Biochemist: The target is Peptidase M15: MLETDVKLSEHFTLFDLCKVKKYGRYNEPTPFAFDNLKLLAKFLDTLRYALTRPIIVNSAFRNVNINRRVGGVPNSDHIKGLAADIRVYGMTPIKLARFIRDNPLLNARVGEVIIYPTFVHVSINRYVHKSEYFIKKGSRYEKYQA

The starting design is a 64-residue minibinder: MSDADEDKQERLYALLEQEHPEIYEKYQSADGSDEYDEDLMAEVDALLAEYAKLPLSDLPPPRR

Predicted starting complex, target first:
């Protein structure tokens, strides 16, 4: 059971990154994922500072059971605490992804960025040393402007 | 290519604002006080998917 709330960074708490509308109280991170969530929270702070806009987190940490129920892949970065699905007030998903790519400090910290119609999936490159961008078109994923 | 993709996405959002301003304003909320609204996101996703079927000539210009 998660504590009421734990501050991970200036603007993000454990609750912000572990809440799931249907499954919030049963979504406790492992110590491994928790350590990664600290890095993710700091990245999101850096992004928020650069944007000067709040970031809306649709989903970040997902335990194995929740990840399976929402159709996530078995080795999802969400399970590892490395990924967040986000959107930003007043920005389309493509515009947000391009903002990240065009900012050297932000781009250096992402591993995979996937543009969806209503949000952007961002993963931290703690264990992977490349920054790749994709866009979902229908049922397919295409590399987005390498 | 990426400019064309961004242009189309901006036009889809412009149509959403035009046709469903109340949904658009909820989607644009920066308050962050509410939990992730799964039903709102599904509704926006469905509308944008329908708009994406329209020819580019039927979409309004980007708001910018």
């Amino acid at each position: 059971m998660l504590e009421t709330d734990v501050k991970l960074s200036e603007h993000f708490t454990l609750f912000d990154l572990c809440k799931v509308k249907k499954y919030g109280r049963y979504n406790e991170p492992t110590p491994f994922a928790f350590d990664n969530l600290k890095l993710l929270a700091k990245f999101l702070d850096t992004l928020r500072y650069a944007l000067t806009r709040p970031i809306i987190v649709n989903s970040a940490f997902r335990n194995v059971n929740i990840n399976r129920r929402v159709g996530g892949v078995p080795n999802s970065d969400h399970i590892k605490g490395l990924a967040a699905d986000i959107r930003v007030y007043g920005m389309t998903p493509i515009k947000l992804a391009r903002f990240i790519r065009d900012n050297p400090l932000l781009n250096a910290r992402v591993g995979e960025v996937i543009i969806y119609p209503t949000f952007v999936h961002v993963s931290i490159n703690r264990y992977v040393h490349k920054s790749e961008y994709f866009i979902k078109k229908g049922s397919r994923y295409e590399k987005y402007q390498a | 290519m990426s400019d064309a993709d961004e242009d189309k996405q901006e036009r889809l959002y412009a149509l959403l604002e035009q046709e469903h301003p109340e949904i658009y304003e909820k989607y644009q909320s920066a308050d962050g006080s509410d939990e992730y609204d799964e039903d709102l996101m599904a509704e926006v996703d469905a509308l944008l998917a329908e708009y994406a079927k329209l020819p580019l000539s039927d979409l309004p210009p980007p708001r910018r």

Where does it sit?

Structural biologist: Its first helix lies against the target's Thr92, Pro93 and Ile94, with acidic side chains reaching target Arg98 and Lys137. The other two helices meet target Arg87, Tyr89, Thr118 and Asn58. All structures and outcomes here are computed, and none is confirmed by experiment.

Biochemist: Binder Tyr27 rests on target Arg87, hydrogen bonds to it through its own backbone, and also bonds to the backbone of target Thr118. What does Y27Q do?

Structural biologist: It ranks lower than the start, which is the running best. No reliable pose emerges, so new contacts are unknown, but glutamine probably cannot replace the ring's broad packing surface.

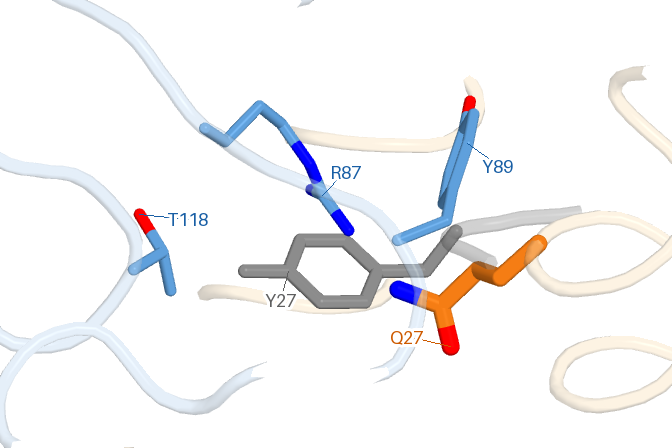
Y27Q, with the old side chain gray, the new one orange, and target Arg87, Tyr89 and Thr118 blue. Each close-up shows one of several predicted models, with close polar atoms joined by dashes; the text goes by what most predictions agree on, which may be fewer bonds.

Biochemist: In the first helix, binder Gln9 lies against target Thr92, Pro93 and Ile94 and hydrogen bonds to the Ile94 backbone. How about Q9T?

Structural biologist: That design ranks far lower, and its placement is uncertain. Threonine is probably too short to reach that backbone.

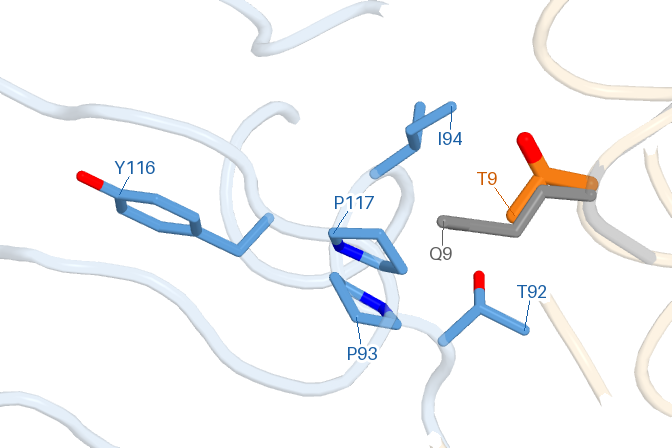
Q9T laid onto the earlier design's pose, with target Thr92, Pro93 and Ile94.

Biochemist: And Q9R, putting a longer side chain at the same spot?

Structural biologist: Also far lower, with no dependable pose. Length alone seems insufficient: arginine is bulky and charged, and unlike glutamine's amide, its side chain cannot accept a hydrogen bond.

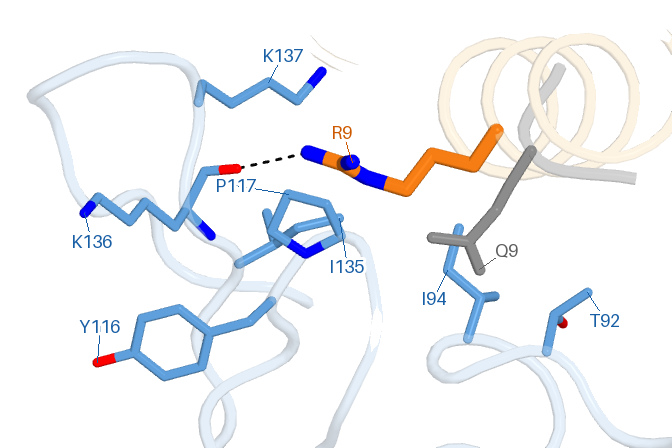
Q9R near target Thr92, Ile94 and Lys137.

Biochemist: Back at binder Tyr27, beside target Arg87 and Thr118, what happens with Y27L?

Structural biologist: It ranks lower than the running best, and the binder cannot be placed with confidence. Leucine is hydrophobic, but presumably lacks the flat face and hydroxyl that let tyrosine span both target residues.

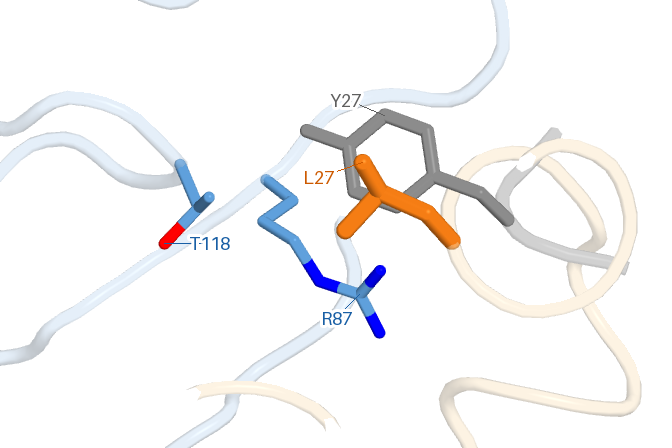
Y27L beside target Arg87 and Thr118.

Biochemist: Binder Ala30, in a loop, touches target Pro54. How does A30M fare?

Structural biologist: The design ranks lower. Methionine may be too large for this spot, though without a trustworthy pose that remains a guess.

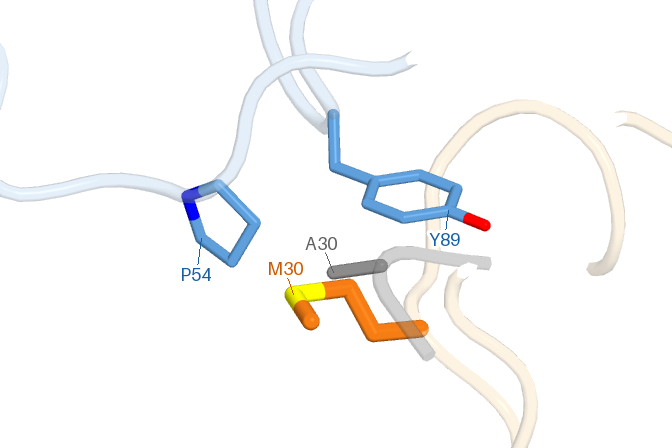
A30M with target Pro54 and Tyr89.

Biochemist: What about Y27D, swapping the binder's ring on target Arg87 for an acid?

Structural biologist: It ranks far lower, leaving the pose unresolved. Aspartate can pair with arginine in principle, but here it likely gives up both the packing and the reach to target Thr118, while adding a charge that is costly to bury.

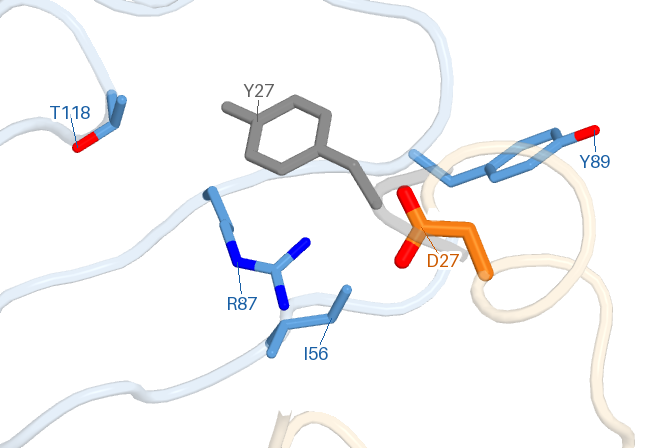
Y27D laid onto the earlier design's pose, with target Ile56, Arg87, Tyr89 and Thr118.

Biochemist: Q9N keeps an amide where binder Gln9 bonds to target Ile94. What is the result?

Structural biologist: Far lower than the running best, again without a settled pose. Asparagine is just one methylene shorter, which suggests the amide must be positioned precisely.

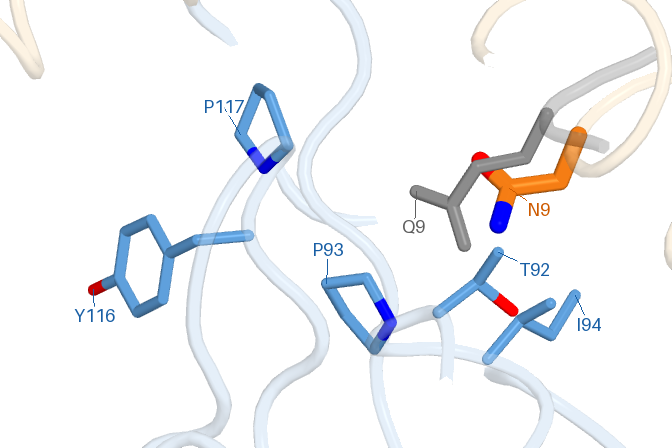
Q9N near target Thr92, Pro93 and Ile94.

Biochemist: In the third helix, binder Tyr36 leans on target Asn58. What does Y36L do?

Structural biologist: It ranks about the same and is not kept. Leucine still touches Asn58, so that contact apparently needs no ring at position 36. Elsewhere, binder Glu38 gains contact with target Lys22, and binder Ser2 loses its backbone hydrogen bond to target Tyr144.

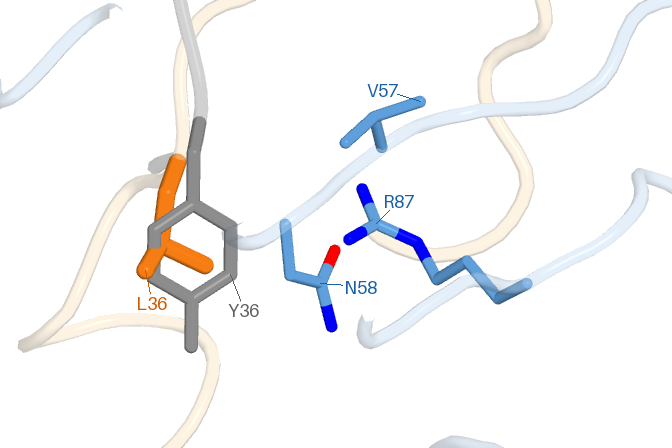
Y36L with target Val57, Asn58 and Arg87.

Biochemist: Binder Gln9 touches nonpolar groups on target Pro93 and Ile94. How does Q9L compare?

Structural biologist: That replacement ranks far lower and yields no credible pose. Leucine has roughly glutamine's bulk, but its side chain cannot hydrogen bond, so packing alone appears inadequate.

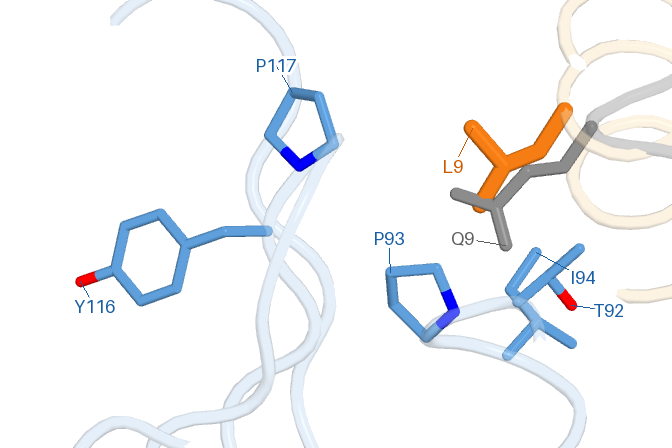
Q9L beside target Thr92, Pro93 and Ile94.

Biochemist: One turn along, binder Tyr13 covers target Thr92 and Pro93 and bonds to the backbone of target Pro117. And Y13Q?

Structural biologist: It ranks lower. The new contacts are uncertain, but glutamine probably cannot both cover that surface and reach Pro117.

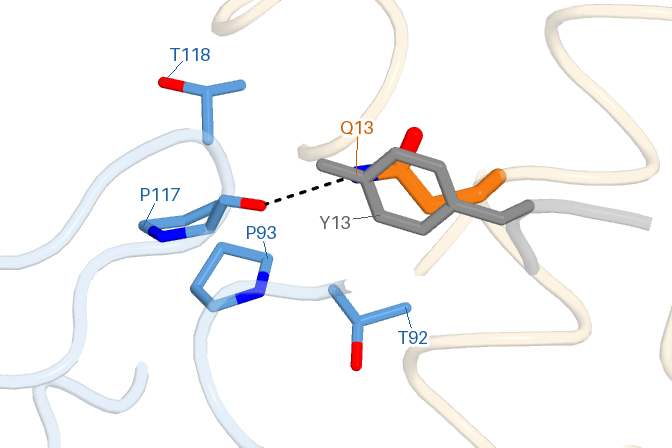
Y13Q with target Thr92, Pro93 and Pro117.

Biochemist: Binder Asp37, in the third helix, only grazes target Lys21. What comes of D37F?

Structural biologist: This design ranks higher and becomes the running best. Phe37 settles against target Asn58, which binder Tyr36 releases. Binder Ala30 trades its contact with target Pro54 for a backbone hydrogen bond to target Arg87, and binder Asp31 forms a salt bridge with target Lys19. The ring seems to supply packing and help reseat the nearby loop.

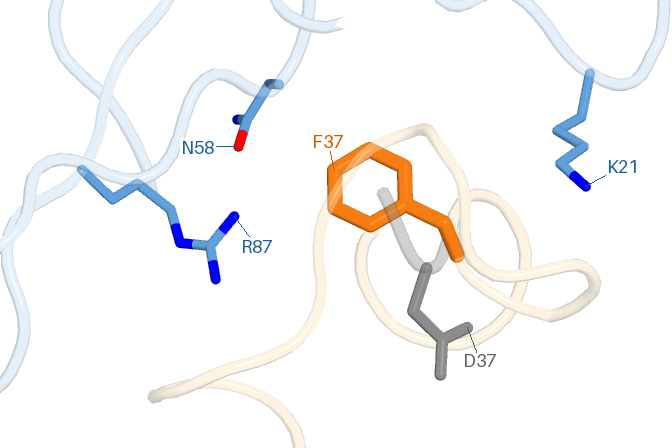
D37F among target Lys21, Asn58 and Arg87.

Biochemist: In the second helix, binder Gln28 touches target Tyr89 and bonds to the backbone of target Gly90. What if Q28L is added?

Structural biologist: The ranking is essentially unchanged, so glutamine stays. Leucine keeps the Tyr89 contact without the hydrogen bond, while binder Glu6 picks up target Lys95. That bond looks dispensable, or its loss is offset.

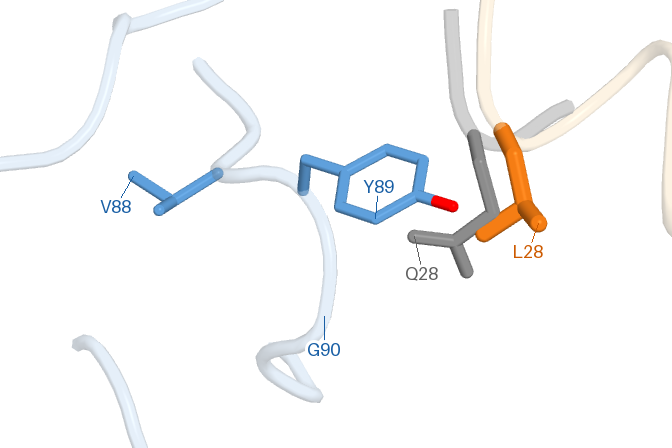
Q28L beside target Val88, Tyr89 and Gly90.

Biochemist: Binder Asp45, in the third helix, skims target Pro117 and Thr118. How does D45A do?

Structural biologist: It ranks higher, making D37F/D45A the running best. Alanine itself hardly meets Thr118. Farther off, binder Asp3 gains packing against target Arg98 and a hydrogen bond to target Tyr144, while binder Ser2 stops packing against Tyr144 and binder Glu38 loses a salt bridge to target Lys22. Local contacts do not explain the gain; alanine may steady the helix or remove a poorly paired charge.

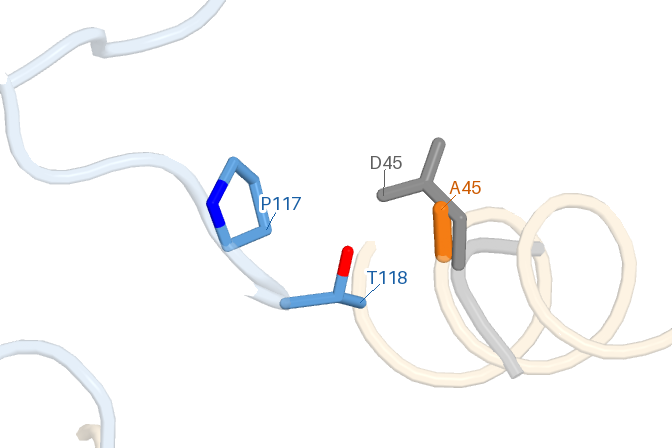
D45A near target Pro117 and Thr118.

Biochemist: Further along that helix, binder Leu48 also brushes target Pro117 and Thr118. What about L48W?

Structural biologist: It ranks far lower than the running best. Tryptophan does press against Pro117, and binder Gln9 gains a hydrogen bond to target Thr92. However, binder Asp3 and Met41 lose their packing against target Arg98 and Arg87, respectively, and binder Gln28 loses its bond to target Gly90. The large ring may lever the binder out of position.

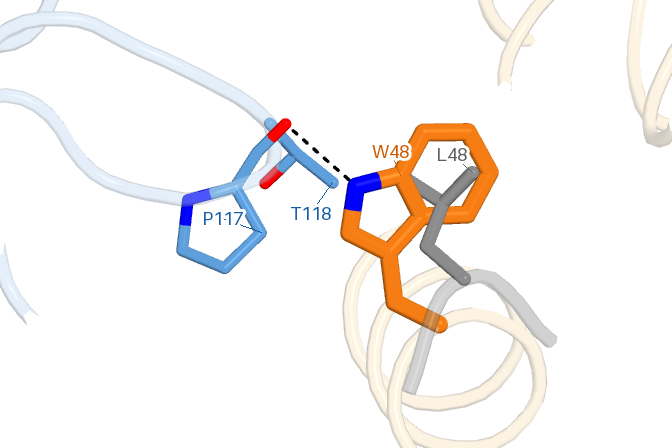
L48W with target Pro117 and Thr118.

Biochemist: Binder Phe37 sits on target Asn58. What happens with F37I?

Structural biologist: The design ranks far lower, so phenylalanine stays. Isoleucine makes only a glancing contact with target Arg87, and binder Asp3 loses its packing with target Arg98 and its bond to target Tyr144. A shorter, branched hydrophobe apparently cannot reach Asn58 as the ring does.

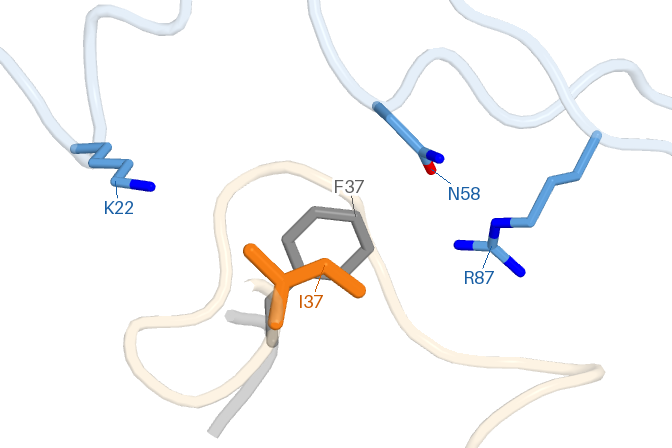
F37I near target Lys22, Asn58 and Arg87.

Biochemist: At the binder's N terminus, Met1 scarcely reaches target Arg98. How does M1W fare?

Structural biologist: It ranks lower. Tryptophan spreads across target Ile94, Arg98, Arg101, Ile115, Tyr133, Ile135 and Tyr144, yet binder Asp3 loses its Arg98 packing and its Tyr144 hydrogen bond. The ring may compete with Asp3 for that patch, and extra contacts from a flexible terminus need not help.

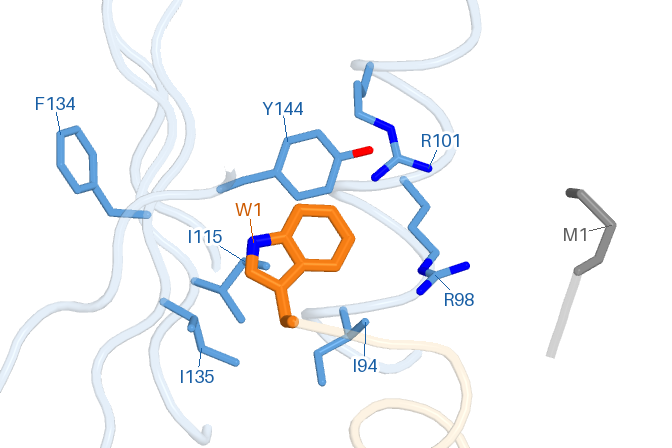
M1W, with the old binder laid onto the new pose, near target Ile94, Arg98, Arg101 and Tyr144.

Biochemist: Which design is best overall?

Structural biologist: D37F/D45A, which ranks far higher than the start and has a confidently predicted interface: MSDADEDKQERLYALLEQEHPEIYEKYQSADGSDEYFEDLMAEVAALLAEYAKLPLSDLPPPRR

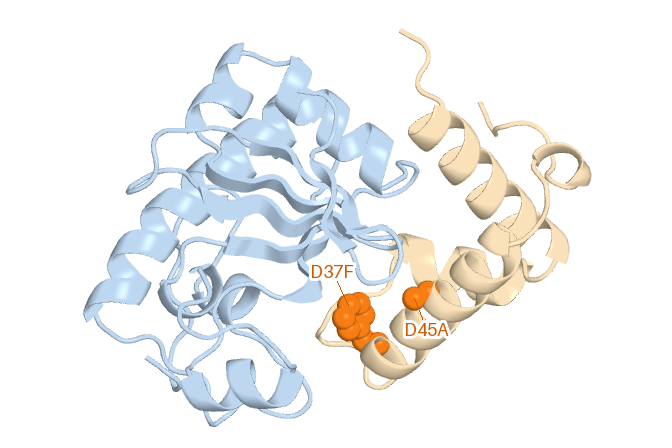
The whole final complex, with the target pale blue, the binder pale orange and the D37F/D45A side chains as orange spheres.

Biochemist: So what does this target want from a binder?

Structural biologist: The predictions favor side chains that pack while hydrogen bonding to the target's backbone: binder Gln9 to target Ile94, Tyr13 to Pro117, and Tyr27 to Thr118. Position 9 looks especially strict, since every replacement tried ranks far lower. They also favor phenylalanine at binder position 37, against target Asn58, and a small, neutral alanine at 45. Leucine is tolerated at binder positions 28 and 36.

Around this core, the modelled salt bridges join binder Asp3 and Glu6 to target Arg98, Asp5 to Lys137, and Asp31 to Lys19, though no replacement tests them directly. The predictions disfavor giving up the rings at binder positions 13, 27 and 37, and adding bulk at 1, 30 or 48, even where it brings new contacts.